Engineer: The surface to cover belongs to a nitrate reductase from Rhizobiaceae, possibly just one domain of it. What does the binder, a nanobody, meet there?
Target sequence: MNPLSRGSGGLLGRTREIKAWTRDIFNLPEDALVSVNELACHLPGCPPKETVVLMMFSDQTVQVSIHKAILEVTKEDISRTFSAAAANSN
Starting nanobody: QVQLQESGGGLVEAGGSLRLSCLGSGLVENFMAAGWFRQAPGKEREFVASIYLRSGITNYADSVKGRFTISRDNAKNTVYLQMSSLKPEDTAVYYCAGLDWSLRFVWGQGTQVTVSS

Predicted complex (target, then binder):
């Protein structure tokens, strides 16, 4: 079996970057786990791709959704969780 | 639930400065991030600035970059917004907001900032 491409490029590389950015921005404890997955959205009006970042703590999981494909996600997208969450809280 | 209290609003001439404060008991323990939004009459509420309380990482709306600075003092459970080079278009009610680890907001009652020309 062939592993995913090596290095920081491509999908695996961006996934690793997103995890690192998430740990940095949120200052996650060592035992928290970060999962990054790309999902297709089937609902009307939804972007066709979505990146879901899960921050898994011992007592809860926090989900952040970014309406972009993994390769399009930037550090700024993750740091803007605050402003993006406010648009949904109304 | 943690309650947030803003202070420091008022009337100021264009070009002037104000410092807003937001105090919340247990701020750092309850919120991943805190920040400021503002709402002018007849307009939608808009994001101004945020700070992630543990990392200190900040974000700003383009309209305030270079003029406003958000900071925190975690020991005092307080977040600040230093506003400089104020313009009449900065006139609004400014709301402090905290974002908890369930991605729910807690909002302050707001403080009026009025910038006269």
């Amino acid at each position: 079996m062939n592993p995913l491409s090596r290095g920081s490029g491509g999908l695996l590389g961006r996934t690793r970057e997103i995890k690192a950015w998430t740990r940095d921005i949120f200052n996650l404890p060592e035992d928290a786990l970060v999962s990054v997955n790309e999902l297709a959205c089937h609902l009307p009006g939804c972007p066709p791709k979505e990146t879901v970042v899960l921050m898994m703590f011992s007592d809860q999981t926090v989900q952040v959704s970014i309406h972009k494909a993994i390769l399009e996600v930037t550090k700024e997208d993750i740091s803007r969780t605050f402003s993006a969450a406010a648009a949904n809280s109304n | 639930q943690v309650q947030l209290q803003e202070s420091g609003g008022g009337l100021v001439e264009a070009g002037g400065s104000l410092r807003l404060s937001c105090l919340g008991s247990g701020l750092v323990e309850n919120f991943m991030a805190a920040g400021w939004f503002r709402q002018a009459p007849g307009k939608e509420r808009e994001f101004v600035a945020s700070i992630y309380l543990r990392s200190g990482i900040t974000n700003y709306a383009d309209s305030v970059k270079g003029r406003f600075t958000i900071s925190r003092d975690n020991a005092k459970n307080t977040v600040y917004l230093q506003m400089s080079s104020l313009k009449p278009e900065d006139t609004a009610v400014y709301y402090c907001a905290g974002l908890d680890w369930s991605l729910r907001f807690v909002w302050g009652q707001g403080t009026q900032v009025t910038v006269s020309s």

Analyst: Mostly a greasy patch, with F82 at its centre and A85 and A86 close by. Around it lie the helix residues D24 to F26, loop residue N27, and a strand stretch from Q60 to V64. Numbers simply count along each chain, not by an antibody scheme. In the starting model, the binder's A33, F37, F47, S50, L99 and F105 all touch F82, while Y52 and S55 hydrogen-bond to the target's backbone. The structures are predicted, and each effect on binding is a computed judgement of how well a prediction model rates the interface; nothing here is measured.

Engineer: The starting design is the first incumbent. Take R54N+S55T, both in CDR2.

Analyst: The variant is predicted to be strongly harmful. In the incumbent, R54 packs against target N27, and S55 packs on I25 while its side chain hydrogen-bonds to I25's backbone. The model can't place either new side chain with confidence. Asparagine is shorter and uncharged, and threonine is bulkier than serine, so a poorer fit is a reasonable inference, but the pair can't be separated.

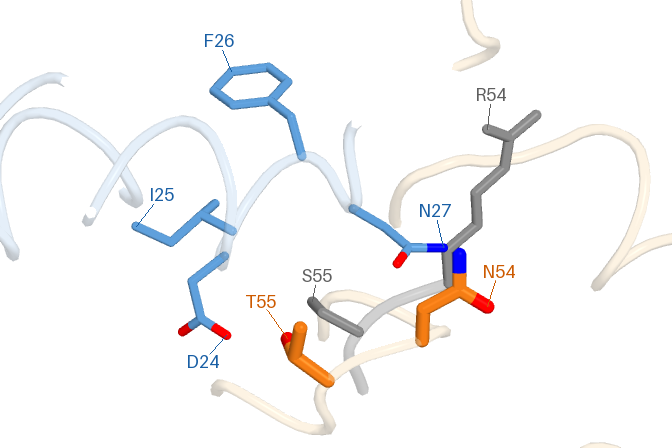
R54N+S55T beside target residues D24, I25, F26 and N27, with the old side chains gray, the new ones orange and the target blue. Only one of the repeated predictions is pictured each time, with dashes for its possible hydrogen bonds; the description keeps to bonds found in a majority of the models.

Engineer: Against the same incumbent, M32L in CDR1?

Analyst: This replacement is expected to hurt, though less severely. M32 packs on target F26, and L32 still does. Both side chains are nonpolar and similar in size, so the listed contacts don't explain the drop.

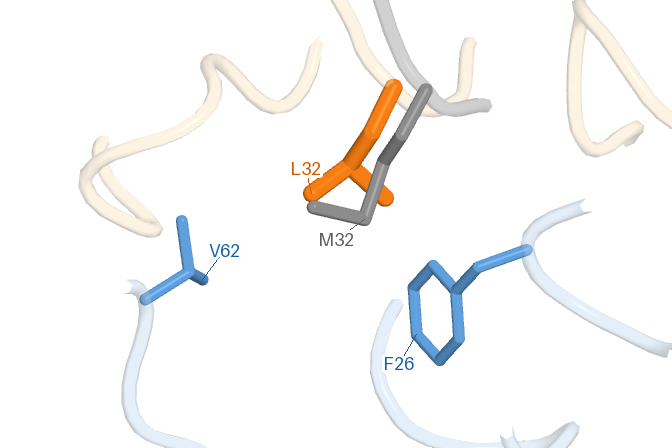
M32L beside target residues F26 and V62.

Engineer: The starting design stays, then. Next is L99I, in CDR3.

Analyst: Strongly harmful, by prediction. L99 packs on T81, F82 and A85 of the target; I99 has no reliable placement. Isoleucine is as greasy as leucine but branches closer to the backbone, so shape probably matters here as well as greasiness.

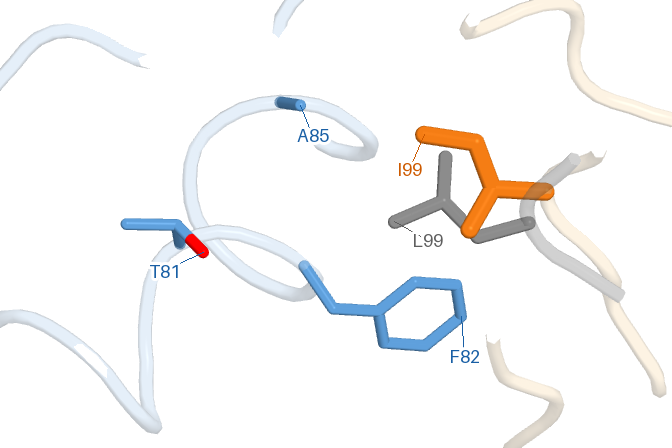
L99I beside target residues T81, F82 and A85.

Engineer: And L99R, at the same position in the same incumbent?

Analyst: It is also expected to hurt badly. The contacts at stake are the same three, and the arginine isn't confidently modelled either. A long, charged side chain is likely a poor match for F82 and A85, which are nonpolar.

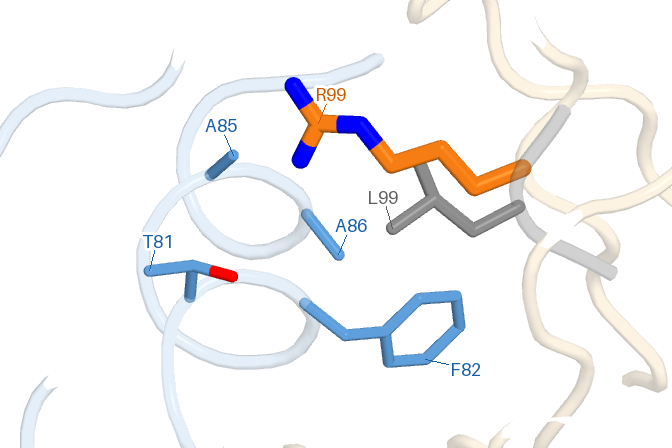
L99R beside target residues T81, F82, A85 and A86.

Engineer: Still on the starting design: S55K+L103F, one replacement in CDR2 and one in CDR3.

Analyst: The variant is predicted to be strongly harmful. S55 loses its modelled bond to I25's backbone, L103 loses its packing on V62, and neither newcomer settles into a dependable position. Lysine is much larger than serine and charged, which may not suit the spot beside I25, but the blame can't be divided between the two.

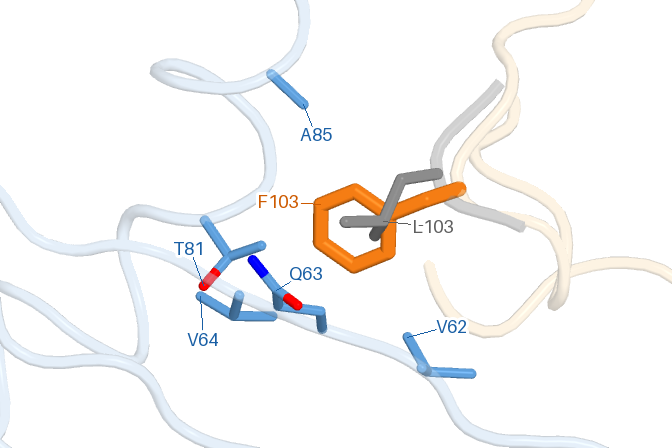
L103F from the S55K+L103F variant, laid onto the earlier design's pose, beside target residues V62, Q63, V64, T81 and A85.

Engineer: What about A97P+S102G, both in CDR3?

Analyst: Harmful, according to the prediction, but not drastically so. Position 97 only grazes F82 before and after, and S102's slight contact with Q60 disappears. The larger changes are elsewhere: L99 no longer packs on T81, and W101 lets go of F26 and L28. New contacts from N59 to S79's backbone and from F105 to S89 don't make up for that. Proline stiffens a backbone and glycine loosens it, so a reshaped loop is a plausible cause.

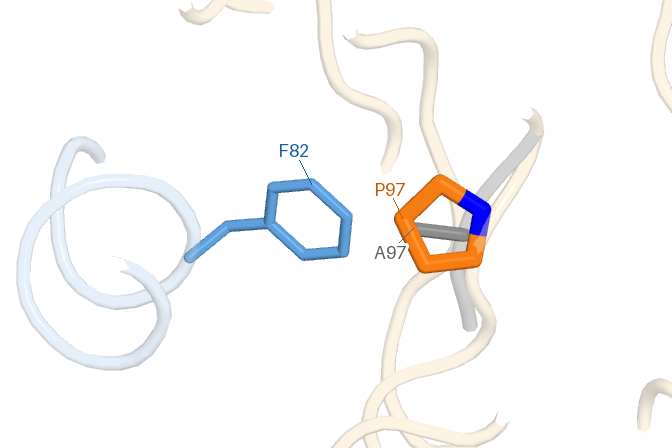
A97P beside target residue F82.

Engineer: The incumbent is unchanged. Now R54K+L103F.

Analyst: This variant is expected to hurt, again short of the worst cases. K54 keeps the contact with N27, and F103 reaches F26 and M55 as well as V62. Yet Y52 loses its hydrogen bond to T81's backbone, S55 stops packing on I25, and L99 leaves T81. The bigger ring at 103 may gain its contacts at its neighbours' expense, though the lysine could contribute too.

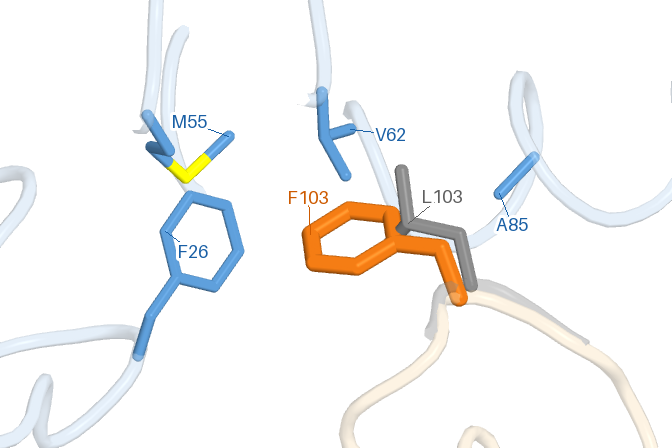
L103F from the R54K+L103F variant, with the old binder laid onto the new pose, beside target residues F26, M55, V62 and A85.

Engineer: Y52Q, in CDR2?

Analyst: Predicted to be harmful. Y52 packs on I25, F26 and S79, and its side chain hydrogen-bonds to the backbone of S79, T81 and F82. Q52 touches only N27, and the whole pose shifts. R54 gains a salt bridge with D59, but A33 and F37 both come off F82. Glutamine is polar but has no aromatic ring, so it probably can't replace tyrosine's packing.

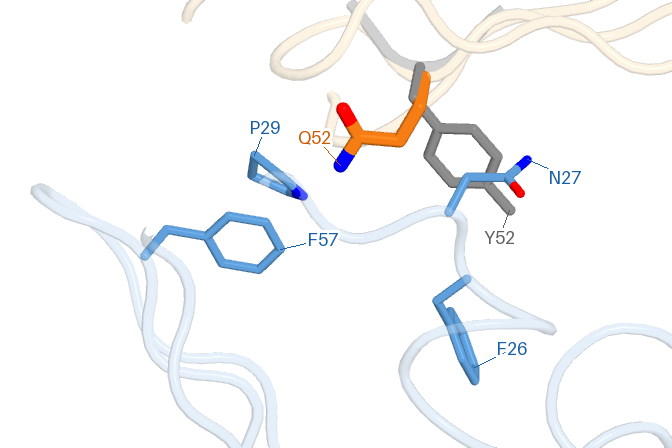
Y52Q, with the old binder laid onto the new pose, beside target residues F26, N27, P29 and F57.

Engineer: The starting design still leads. A97L, alone this time?

Analyst: The replacement is expected to hurt. A97 merely skims F82, and the model is unsure where the leucine goes. Extra bulk may have little room here, although that is only an inference.

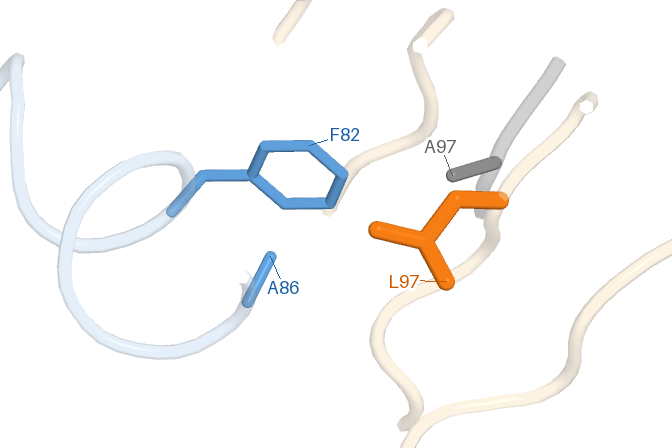
A97L beside target residues F82 and A86.

Engineer: Then S50I, in CDR2.

Analyst: It is predicted to be strongly harmful. S50 packs on F82, whereas I50 has no trustworthy position. Isoleucine is greasy like its target neighbour, but considerably larger than serine, so crowding is the likelier problem.

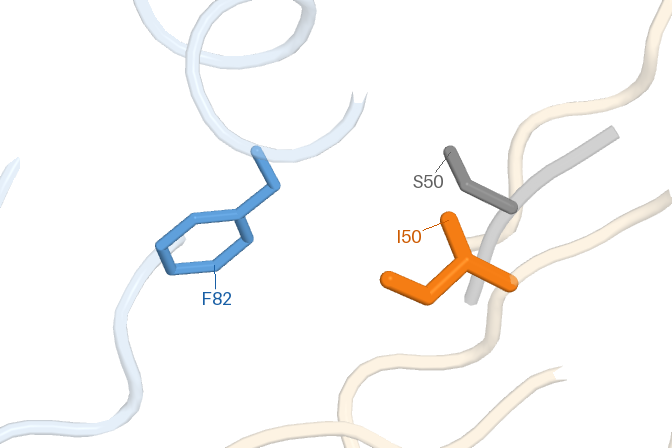
S50I beside target residue F82.

Engineer: F105L, at the far end of CDR3?

Analyst: This one is predicted to be helpful, and it becomes the incumbent. L105 keeps the packing on F82, A85 and A86 that F105 had. A97 now packs properly on F82, while L99 gives up A85. A smaller nonpolar side chain may let the neighbouring loop sit closer to F82.

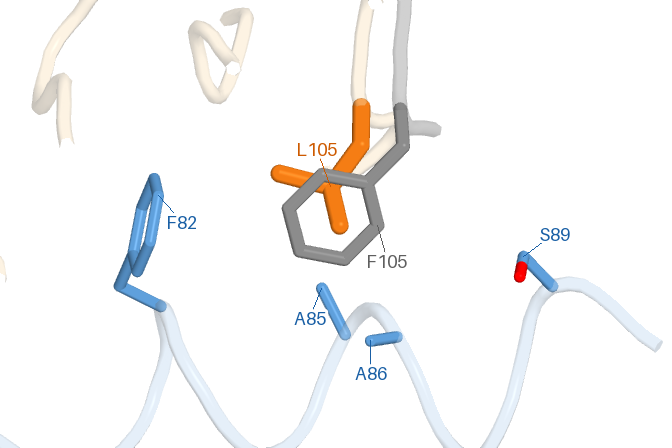
F105L beside target residues F82, A85, A86 and S89.

Engineer: So everything from here carries L105. On that background, W101F in CDR3.

Analyst: Strongly harmful, by prediction. W101 packs on F26, L28 and F57; F101 makes only faint contact with Q60 and V62, and S55 drops its packing on I25. Phenylalanine is smaller than tryptophan, so it plausibly leaves part of that surface uncovered.

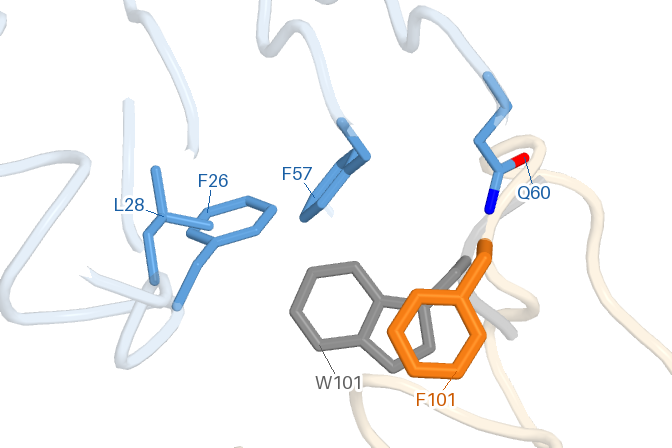
W101F beside target residues F26, L28, F57 and Q60.

Engineer: Back to W101, then. M32R?

Analyst: The variant is expected to hurt badly. M32's packing on F26 is replaced by an arginine the model can't position firmly. A positive charge is probably unwelcome beside a nonpolar ring like F26.

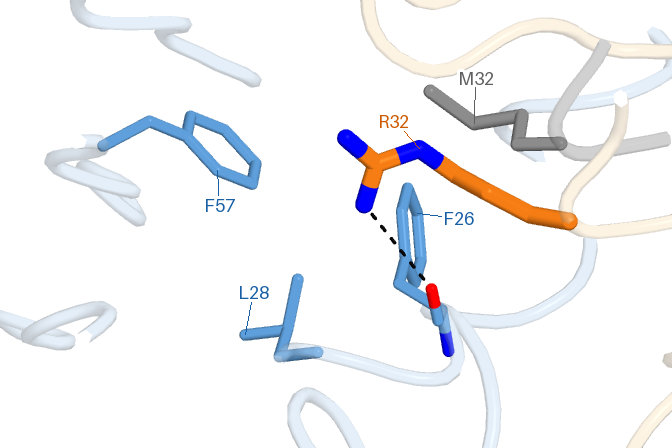
M32R beside target residues F26, L28 and F57.

Engineer: With the L105 incumbent still in place, A33L+L99Y?

Analyst: Predicted to be strongly harmful. A33 packs on F82 and L99 on T81 and F82, and neither replacement has a clear modelled position. Both add bulk around the same phenylalanine, so crowding is a fair guess, but the two effects can't be told apart.

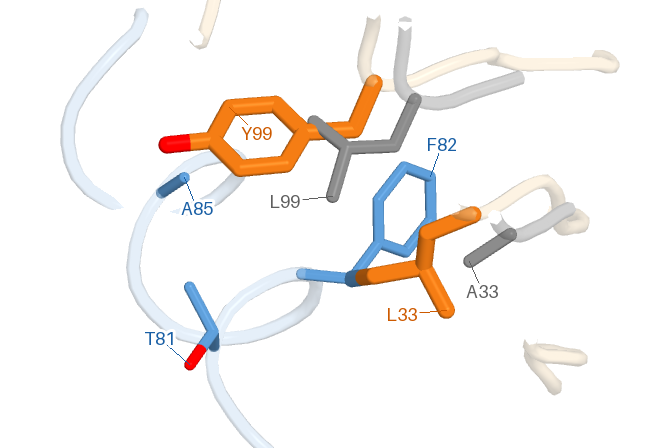
A33L+L99Y beside target residues T81, F82 and A85.

Engineer: Y52F+A97I?

Analyst: The pair is expected to be strongly harmful. F52 keeps an aromatic ring but lacks the hydroxyl, so it can't make Y52's side-chain hydrogen bonds to the target backbone. I97 is bulkier than the alanine that packs on F82. Neither is placed confidently, and either could be responsible.

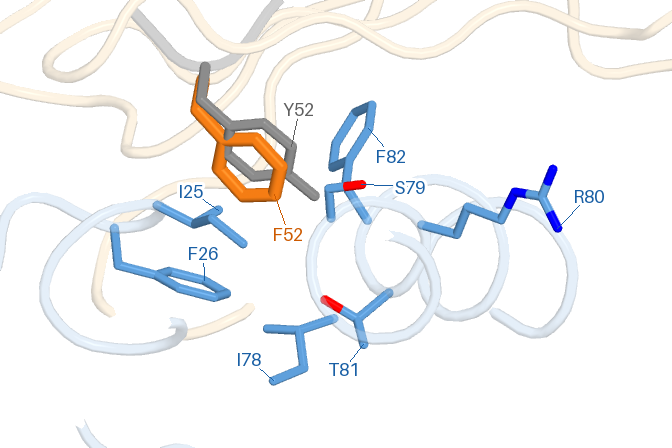
Y52F from the Y52F+A97I variant, beside target residues I25, F26, I78, S79, R80, T81 and F82.

Engineer: M32L+W101F, also on the L105 incumbent?

Analyst: Together they are predicted to be helpful, and the pair is carried forward. L32 packs on both F26 and V62, and F101 now packs firmly on Q60 and V62. R54's backbone hydrogen-bonds to N27, and L103 adds T81, at the cost of W107's contact with A86. Two smaller side chains may settle together where one alone doesn't. W101F alone hurts on this same background; M32L alone was tried only before F105L, so its separate effect here is unknown.

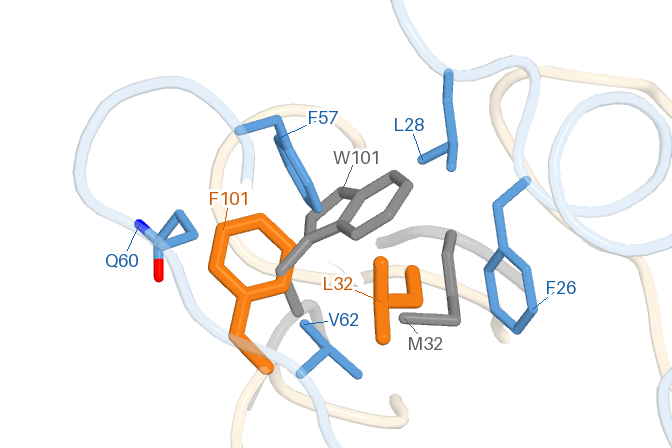
M32L+W101F beside target residues F26, L28, F57, Q60 and V62.

Engineer: Which design is best overall, and how does it compare with the start?

Analyst: The best is this incumbent, carrying M32L, W101F and F105L. It is predicted to be a far stronger binder than the starting design, with a confidently modelled interface, though whether it really binds is unknown.
Final nanobody: QVQLQESGGGLVEAGGSLRLSCLGSGLVENFLAAGWFRQAPGKEREFVASIYLRSGITNYADSVKGRFTISRDNAKNTVYLQMSSLKPEDTAVYYCAGLDFSLRLVWGQGTQVTVSS

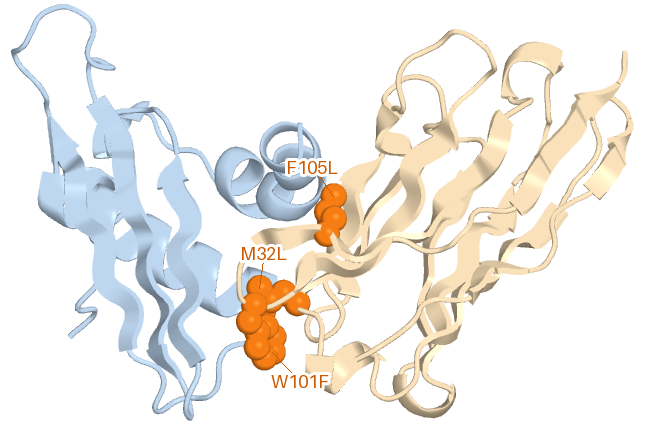
The whole final complex, with the target pale blue, the binder pale orange, and the side chains that differ from the start shown as orange spheres.

Engineer: What does this target want from a binder?

Analyst: The predictions favor a snug, nonpolar cover over F82. Leucine suits 99, where isoleucine and arginine both fail alone, and it suits 105 better than phenylalanine. Small residues are favored near that ring: serine at 50, and alanine at 97, where leucine alone hurts. Alanine at 33 looks sensible too, but its only test came with L99Y.

At 52, tyrosine offers both a ring and hydrogen bonds to the target's backbone. Glutamine is predicted to hurt, and so is phenylalanine, though the latter was tested only alongside A97I. Serine at 55 and arginine at 54 are best kept, with some doubt, since their replacements always came in company. The same caution covers leucine at 103: phenylalanine was in two harmful pairs.

Positions 32 and 101 should be chosen together. Leucine with phenylalanine is favored beside F26, Q60 and V62, while arginine at 32 is to be avoided. Above all, avoid putting charge or extra bulk against the F82 patch, and don't assume that more contacts mean a better predicted binder.